# Mutating a nanobody against an ABM domain-containing protein

The target is a bacterial ABM domain-containing protein.

Target sequence: MAVCTIFDMPGVSQAQYEAVCRDLNHGKLLTSLSDWPGGGILSHTSGPTPTGWRVIDVWESEEDFRRFGEMLGPLMQKHGFPNIQPQVFPVHNLVNRGVGQTR

Starting nanobody, numbered sequentially along the chain: QVQLQESGGGLVQPGGSLRLSCAASGSLSKVSTRGWYRQAPGKQRELVAAILSSGSTMYADSVKGRFTISRDNAKNTVYLQMNSLKPEDTAVYYCTAFDALLFTTYWGQGTQVTVSS

Here is the predicted structure of the unmutated complex.
């Protein structure tokens, strides 16, 4: 069952977020879904908030998310992230730009 | 609820070897990462090595080729084999366990490693 995951990360900067990304992708930022190790990610959105940084992902399964978390957690710790509990909830509906709307 | 106990630290001469051990007790999920951090006097704590449940490993650049992390799941124990030790490796070494189901990091109390002639 697909899940949505939300990290609301007070005090986290773009530089900290990008440092984790580079550790996940051999020095490069994450710019394609195939860049995520282990697979199973369907959507990634990240950006600044008034208090820090937010990431919203959709995964094919909670198992895929938690397996990715084995890499993510230590890397967040490495780069000085606060202790963050993700919100995780099942996807009821996911609507993205369709195949016939490639631009 | 997870407790981590390090052992194997001590004083060693440059070029020597040490093996650190970290036994875990309590309930860690099977989706967990075991690892080692170190903190030298006046420095920030840094990740040294980690090993995922899959057996995949990560190392700090400063220790690649010299340190090896391994895990023995039957004993719930991880090891850090440290070879070719340098004075720069002097630090308190902390074992860690990250539980990916609970999104929680557990820390050991630390063991001192001193590399000095």
């Amino acid at each position: 069952m697909a899940v949505c995951t939300i990290f609301d990360m007070p005090g986290v900067s773009q530089a900290q977020y990008e440092a984790v990304c580079r550790d996940l992708n051999h020095g490069k930022l994450l710019t394609s879904l195939s860049d995520w190790p282990g697979g199973g990610i369907l959507s990634h959105t990240s950006g600044p908030t008034p208090t820090g940084w937010r990431v919203i992902d959709v995964w094919e399964s909670e198992e895929d998310f938690r397996r990715f978390g084995e890499m993510l957690g230590p890397l967040m710790q490495k780069h000085g992230f606060p202790n963050i509990q993700p919100q995780v909830f099942p996807v009821h509906n996911l609507v993205n730009r369709g195949v016939g709307q490639t631009r | 609820q997870v407790q981590l106990q390090e052992s194997g630290g001590g004083l060693v001469q440059p070029g020597g070897s040490l093996r650190l051990s970290c036994a875990a007790s309590g309930s860690l999920s099977k989706v967990s990462t075991r690892g080692w951090y170190r903190q030298a006097p006046g420095k920030q704590r840094e990740l040294v090595a980690a090993i995922l449940s899959s057996g995949s490993t990560m190392y700090a650049d400063s220790v690649k080729g010299r340190f090896t992390i391994s895990r023995d799941n039957a004993k719930n124990t991880v090891y850090l084999q440290m070879n070719s030790l340098k004075p720069e490796d002097t630090a308190v070494y902390y074992c860690t366990a990250f539980d990916a189901l609970l999104f929680t990091t557990y820390w050991g109390q630390g063991t001192q490693v001193t590399v000095s002639s």

Every structure and binding outcome here comes from prediction rather than measurement.

## S32A

Does S32A, in the binder's CDR1, improve predicted binding, or is it a liability?

Result: It's a predicted liability. Serine and alanine both only graze target E70, but binder F103 loses its packing against target M76. The contacts don't explain that distant effect. The starting design remains the parent sequence, the best so far and the base for the next variant.

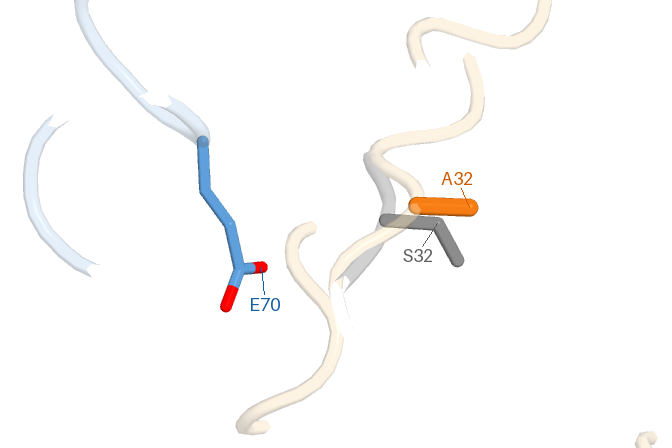
S32A beside target E70, with the old side chain in gray, the new one in orange and the target in blue. Only one of the repeated predictions is pictured each time, with dashes for its possible hydrogen bonds; some don't hold up in repeat predictions, and the text doesn't count them.

## F103A

After the F103A mutation in CDR3, does predicted binding go down?

Result: Yes, sharply. The parent's phenylalanine rests against target F7, M76 and P86, while its backbone hydrogen-bonds to Q85. With alanine, the binder cannot be placed reliably. A methyl group probably covers too little of this hydrophobic patch to anchor the loop.

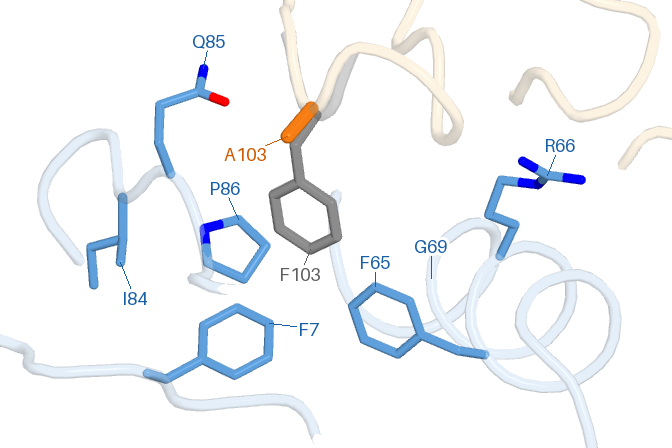
F103A with target F7, F65, R66, G69, I84, Q85 and P86.

## S53T

Does the CDR2 variant S53T retain, exceed or fall short of the parent's predicted binding?

Result: It falls far short in the prediction. Serine hydrogen-bonds to target E70 through both backbone and side chain, and so does threonine. The added methyl group may be awkward here, but the contacts show no cause for so large a drop.

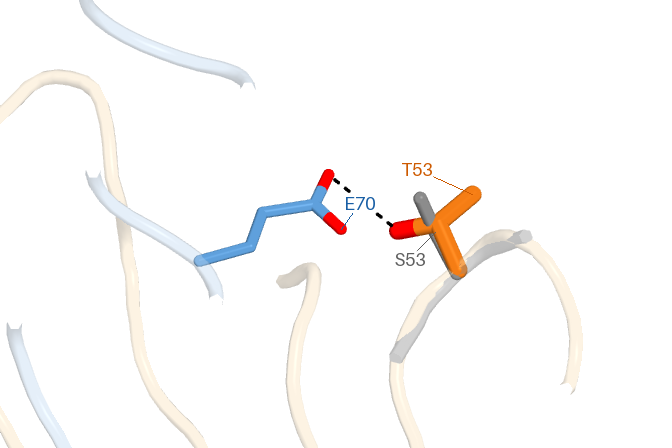
S53T beside target E70.

## L102G

Does L102G, in CDR3, affect how the binder is predicted to bind?

Result: It seems to: modelled binding weakens. Glycine keeps leucine's backbone hydrogen bond to target Q85, but other contacts shift. Binder V31 loses its packing on target E70, and binder T33 and F98 lose theirs on target P74. New contacts from binder S32 to target E70 and binder M58 to target P74 apparently don't compensate. Glycine's flexibility may let the loop settle differently.

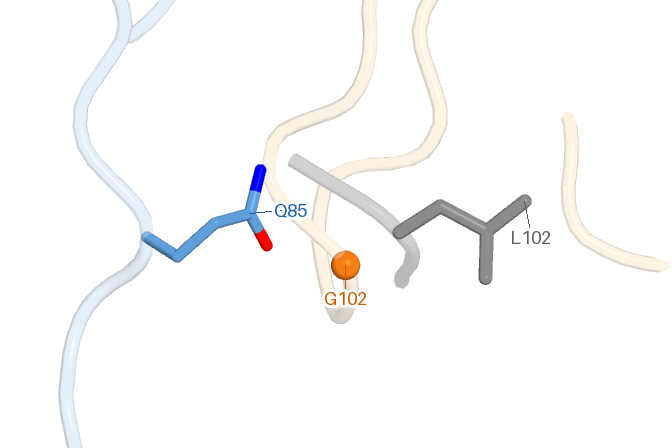
L102G beside target Q85.

## L102I

Is L102I a predicted improvement or a liability?

Result: Neither; it's predicted to be neutral, and the parent sequence stays. Isoleucine makes the same backbone hydrogen bond to target Q85. Neither side chain packs against the target, which may be why exchanging these similar residues matters little.

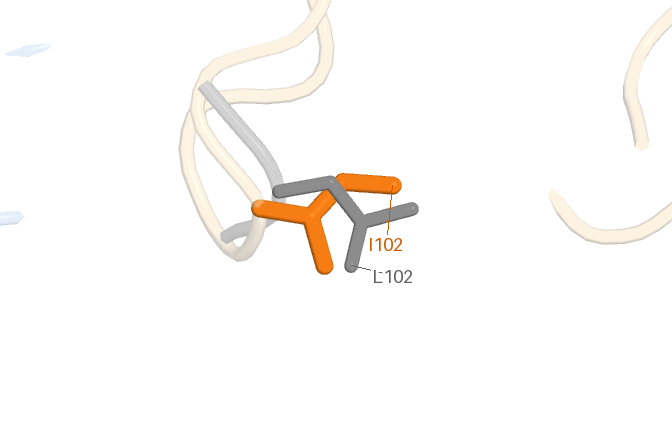
L102I, with no target residue near enough to be drawn.

## L102H

Does predicted binding drop with L102H?

Result: Yes, it drops. The backbone hydrogen bond to target Q85 survives, and the contacts offer no explanation. A polar ring may suit the binder's own loop less well than an aliphatic side chain does.

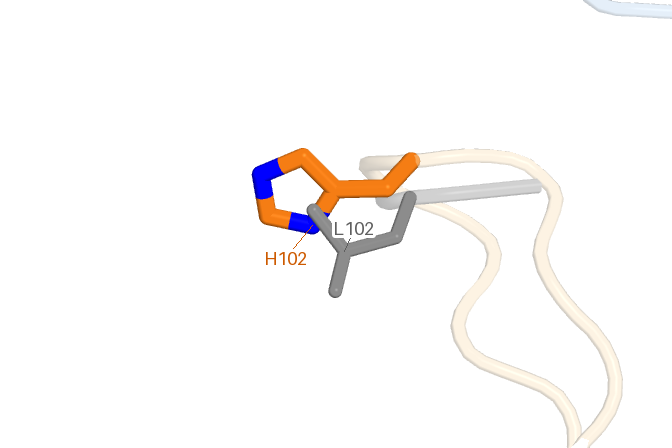
L102H, with no target residue close enough to appear.

## L102P

Is L102P expected to match, beat or trail the parent sequence?

Result: It's expected to trail. The backbone bond to target Q85 holds, but neighboring binder L101 loses its backbone hydrogen bond to target R66. Binder V31 and A100 also stop packing on target E70. Binder F98, A100 and L101 pick up packing on target E70, R66 and E62, respectively. Proline restricts the backbone, so it plausibly bends CDR3 into a less useful shape.

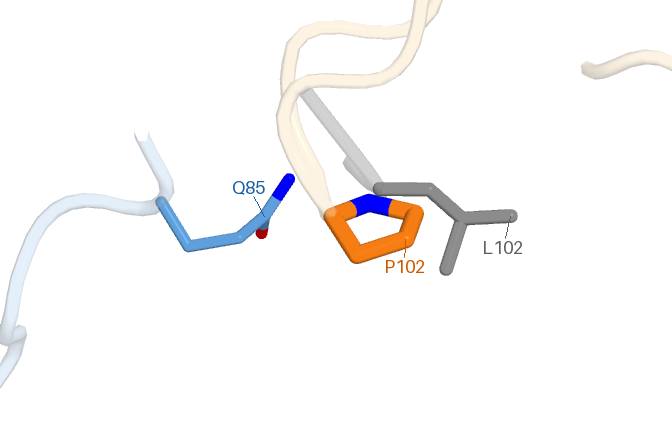
L102P beside target Q85.

## T33I

Does T33I, in CDR1, make a difference to predicted binding?

Result: It seems to: predicted binding weakens greatly. Threonine hydrogen-bonds to the backbone of target E70 and lies against P74. With isoleucine, no trustworthy bound arrangement emerges. Isoleucine is similarly branched but larger and lacks the hydroxyl, suggesting that this spot on the target's helix needs a compact hydrogen-bonding group.

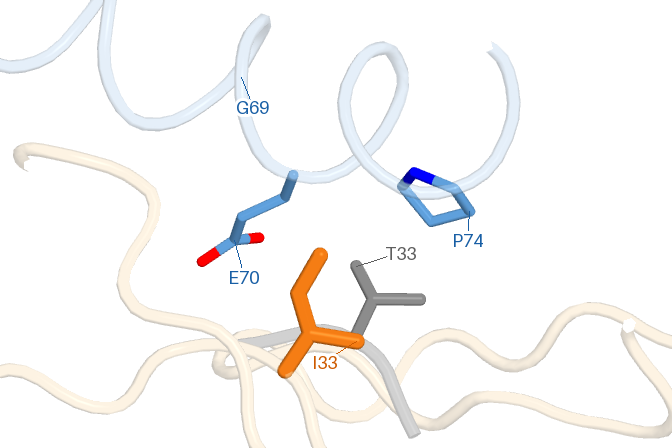
T33I with target G69, E70 and P74.

## L101V

Does L101V, in CDR3, help or hurt predicted binding?

Result: It helps in the prediction, and L101V joins the parent sequence. Both residues make a backbone hydrogen bond to target R66, so the contacts don't account for the gain. Valine branches right next to the backbone, which may steady the loop in its bound shape.

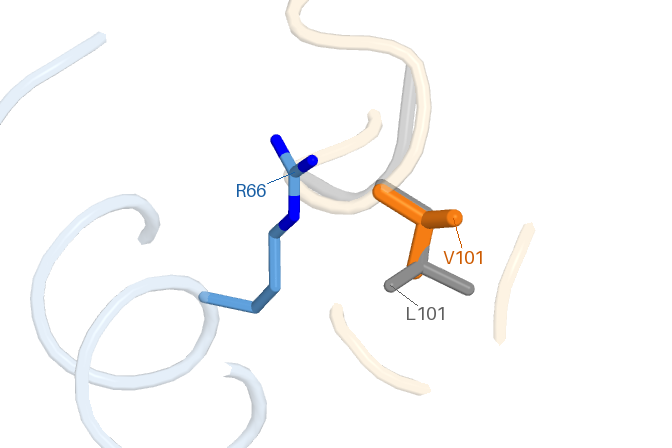
L101V beside target R66.

## S32I

With S32I added to the new parent, does predicted binding go down?

Result: Yes, it goes down. Isoleucine only brushes target E70, as serine does, and binder F98 gains packing on that same glutamate. Neither observation explains the loss. Since alanine also fares worse, serine's hydroxyl may be useful beside this acidic residue.

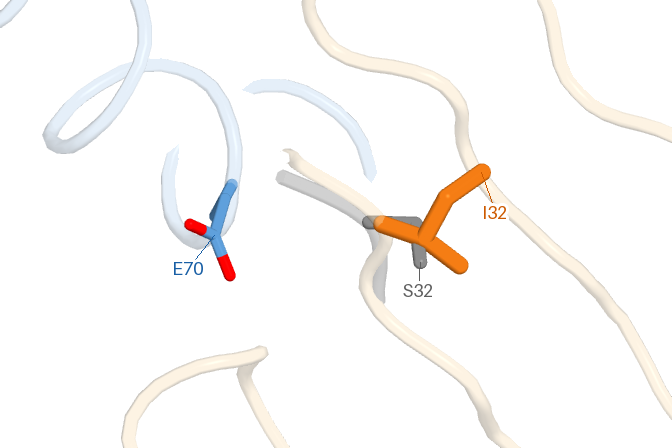
S32I beside target E70.

## L102A

Does the L102A variant retain, exceed or fall short of the parent's modelled binding?

Result: It retains about the same modelled binding and is not carried forward. The backbone hydrogen bond to target Q85 remains. Most of leucine's side chain thus looks dispensable, suggesting that glycine's penalty comes from flexibility rather than lost bulk.

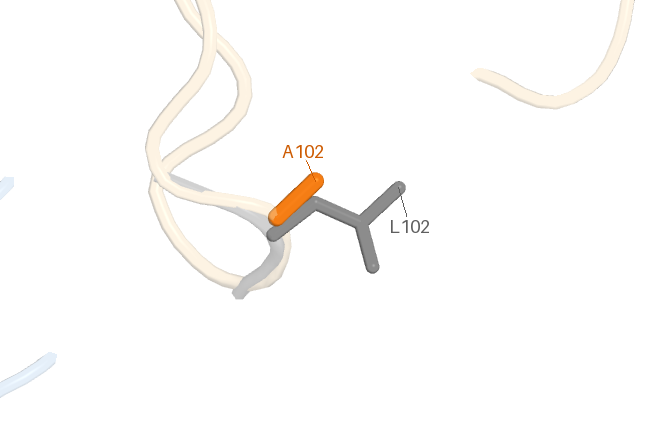
L102A, with no target residue within drawing range.

## F98Y

Does F98Y, in CDR3, change the binding prediction?

Result: It seems to: predicted binding is much weaker. Tyrosine sits against target G73 and P74 just as phenylalanine does. However, binder F103 gives up target F7 and M76 and meets F65 instead, while binder T33 gains packing on target E70. Accommodating the extra hydroxyl may pull F103 out of its hydrophobic seat.

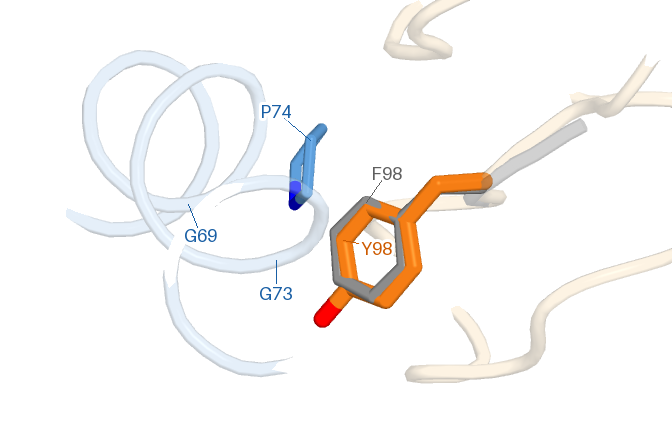
F98Y with target G69, G73 and P74.

## F103W

Is F103W expected to improve binding, or is it a liability?

Result: It improves predicted binding, and the parent sequence now carries L101V/F103W. Tryptophan keeps the packing on target F7 and P86 and the backbone hydrogen bond to Q85. It does not touch M76, but reaches F65, G69 and L72 and adds a hydrogen bond to the backbone of I84.

The larger ring probably fills this hydrophobic site more completely, and its NH offers a donor that phenylalanine lacks. The gain comes even though binder Y37 loses its hydrogen bond to the backbone of target P74.

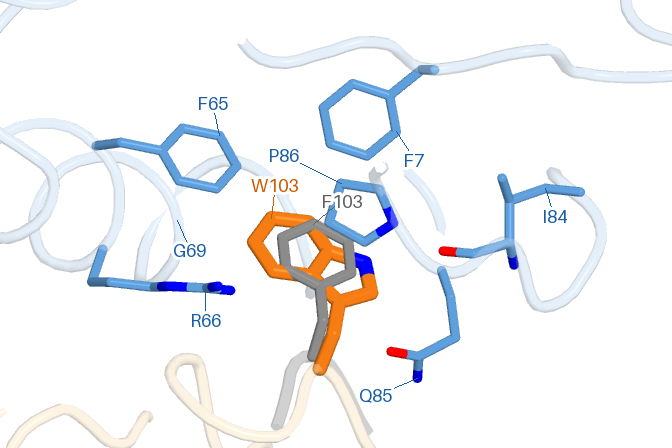
F103W with target F7, F65, R66, G69, I84, Q85 and P86.

## T33Y

After T33Y, does predicted binding decline?

Result: Yes, steeply. Tyrosine still touches target P74 but loses threonine's hydrogen bond to the E70 backbone. Binder Y37, L47 and L52 lose their packing on target Q77, K78 and M71, respectively, while binder F98 and V101 gain packing on target E70 and R66. Tyrosine's hydroxyl likely sits too far out to replace threonine's, and its ring may push the binder off part of the helix.

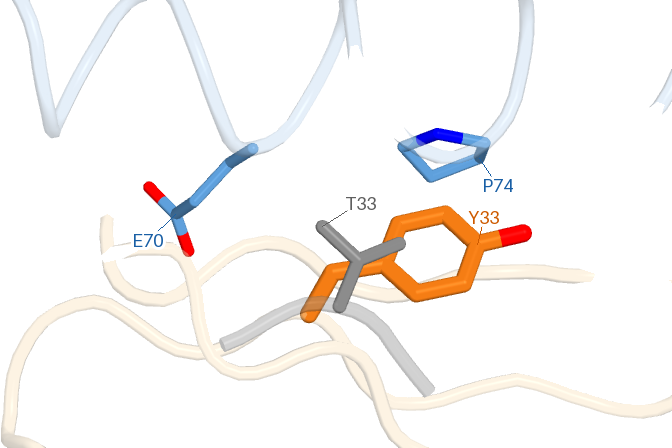
T33Y with target E70 and P74.

## F98D

Is F98D predicted to equal, surpass or fall below the parent sequence?

Result: It's predicted to fall far below. Aspartate keeps contact with target P74 but not G73. Binder V101 loses its backbone hydrogen bond to target R66, and binder W103 loses its bonds to target I84 and Q85. A short, charged side chain is a poor partner for this nonpolar surface, and the mismatch seems to unsettle much of CDR3.

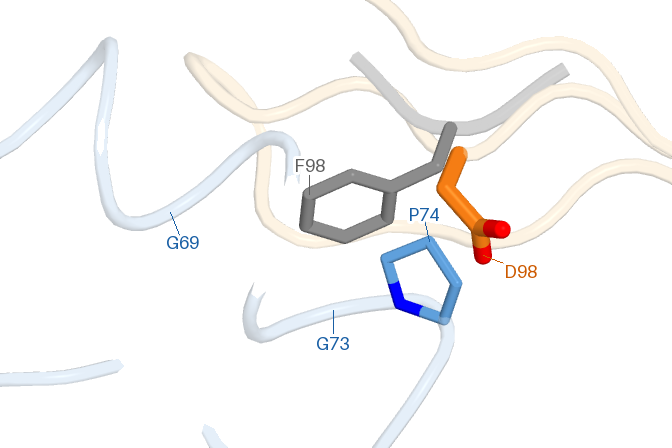
F98D with target G69, G73 and P74.

## F98M

Does F98M affect modelled binding?

Result: It seems to: modelled binding weakens. Methionine touches target G73 but not P74, and binder W103 trades packing on target F65 for Q85. Staying nonpolar may be why it costs less than tyrosine or aspartate, but a flexible chain apparently cannot cover glycine and proline as a flat ring does.

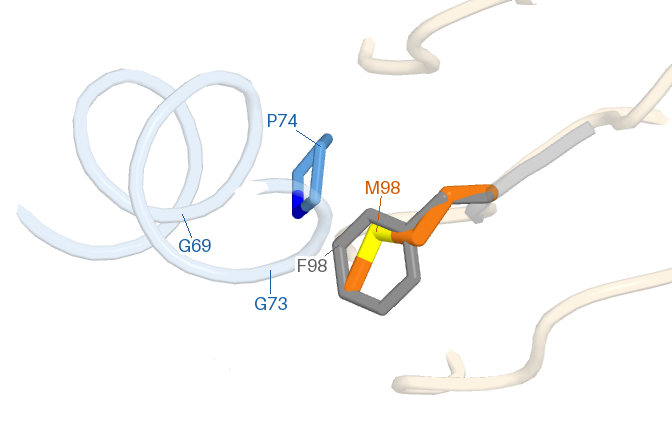
F98M with target G69, G73 and P74.

## S53Y

Is S53Y an asset or a liability for predicted binding?

Result: It's a predicted liability. Tyrosine keeps the backbone hydrogen bond to target E70 but loses the side-chain one, and binder M58 comes away from target L75. The lost bond may contribute, though threonine keeps it and still does badly. Serine's particular fit seems to matter beyond simply having a hydroxyl.

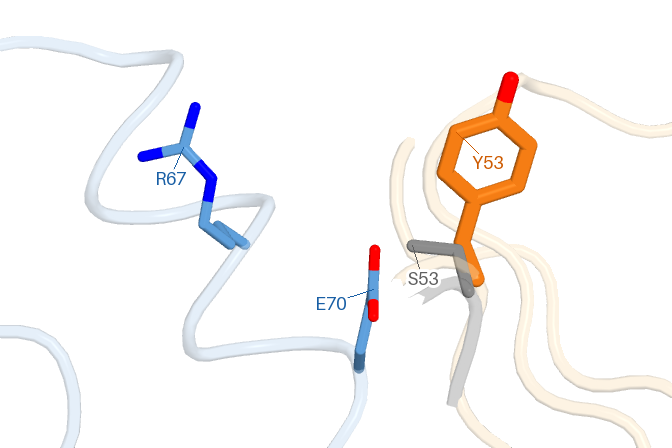
S53Y with target R67 and E70.

## L102I

Now that the parent carries L101V/F103W, does L102I lower predicted binding?

Result: No, the prediction stays level, and leucine is kept. The backbone hydrogen bond to target Q85 persists, so changing both neighbors appears to leave this swap as harmless as before.

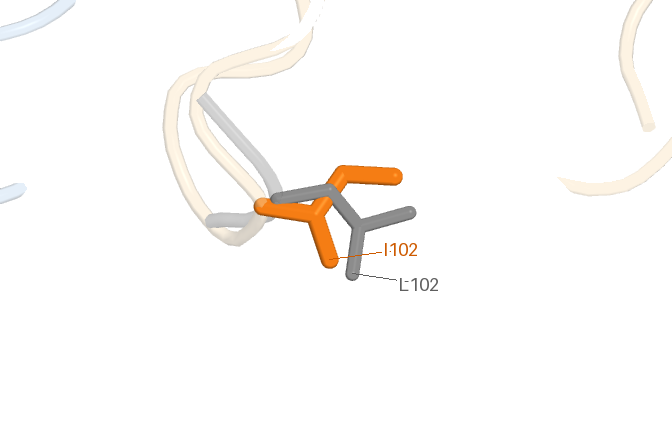
L102I, with no target residue near enough to be shown.

## V101T

Does V101T retain, exceed or fall short of the parent's predicted binding?

Result: It roughly retains it in the prediction, and valine stays. Threonine preserves the backbone hydrogen bond to target R66. It has nearly valine's shape but is polar, which suggests that compact branching matters more here than hydrophobicity.

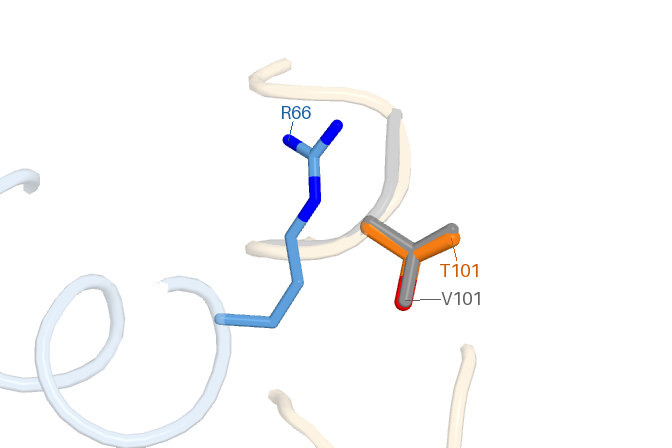
V101T beside target R66.

## The best design

The best design is L101V/F103W, which has a confidently modelled interface and is predicted to bind better than the starting nanobody.

Final sequence: QVQLQESGGGLVQPGGSLRLSCAASGSLSKVSTRGWYRQAPGKQRELVAAILSSGSTMYADSVKGRFTISRDNAKNTVYLQMNSLKPEDTAVYYCTAFDAVLWTTYWGQGTQVTVSS

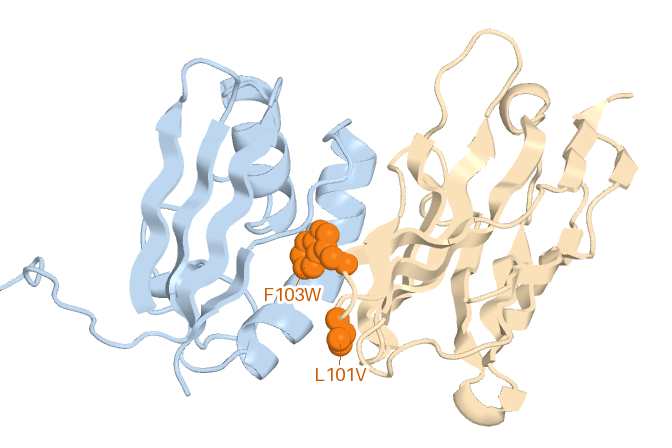
The whole final complex, with the target in pale blue, the binder in pale orange and the mutated side chains V101 and W103 as orange spheres.

## What this target wants from a binder

The predictions favor a large aromatic anchor at binder position 103. Tryptophan does best, packing against target F7, F65, G69, L72 and P86 and hydrogen-bonding to the I84 backbone. At binder position 98, they favor phenylalanine over target G73 and P74, ahead of flexible, hydroxyl-bearing or charged replacements.

Around target E70, they favor small hydroxyl-bearing residues: binder S32, T33 and S53, all hydrogen-bonded to that residue in the final model. Every replacement tried at these positions weakens predicted binding.

Binder positions 100 to 102 contribute backbone hydrogen bonds to target R66 and Q85. The predictions favor valine or threonine at 101 and accept leucine, isoleucine or alanine at 102, while disfavoring glycine, proline and histidine there. Binder V31, Y37, L47, L52, M58, A100 and W107 also contact the target's helical surface, but their preferences are untested.

Above all, the predictions argue against shrinking the anchor at 103, adding a hydroxyl or charge at 98, enlarging T33, or assuming that threonine can stand in for S53.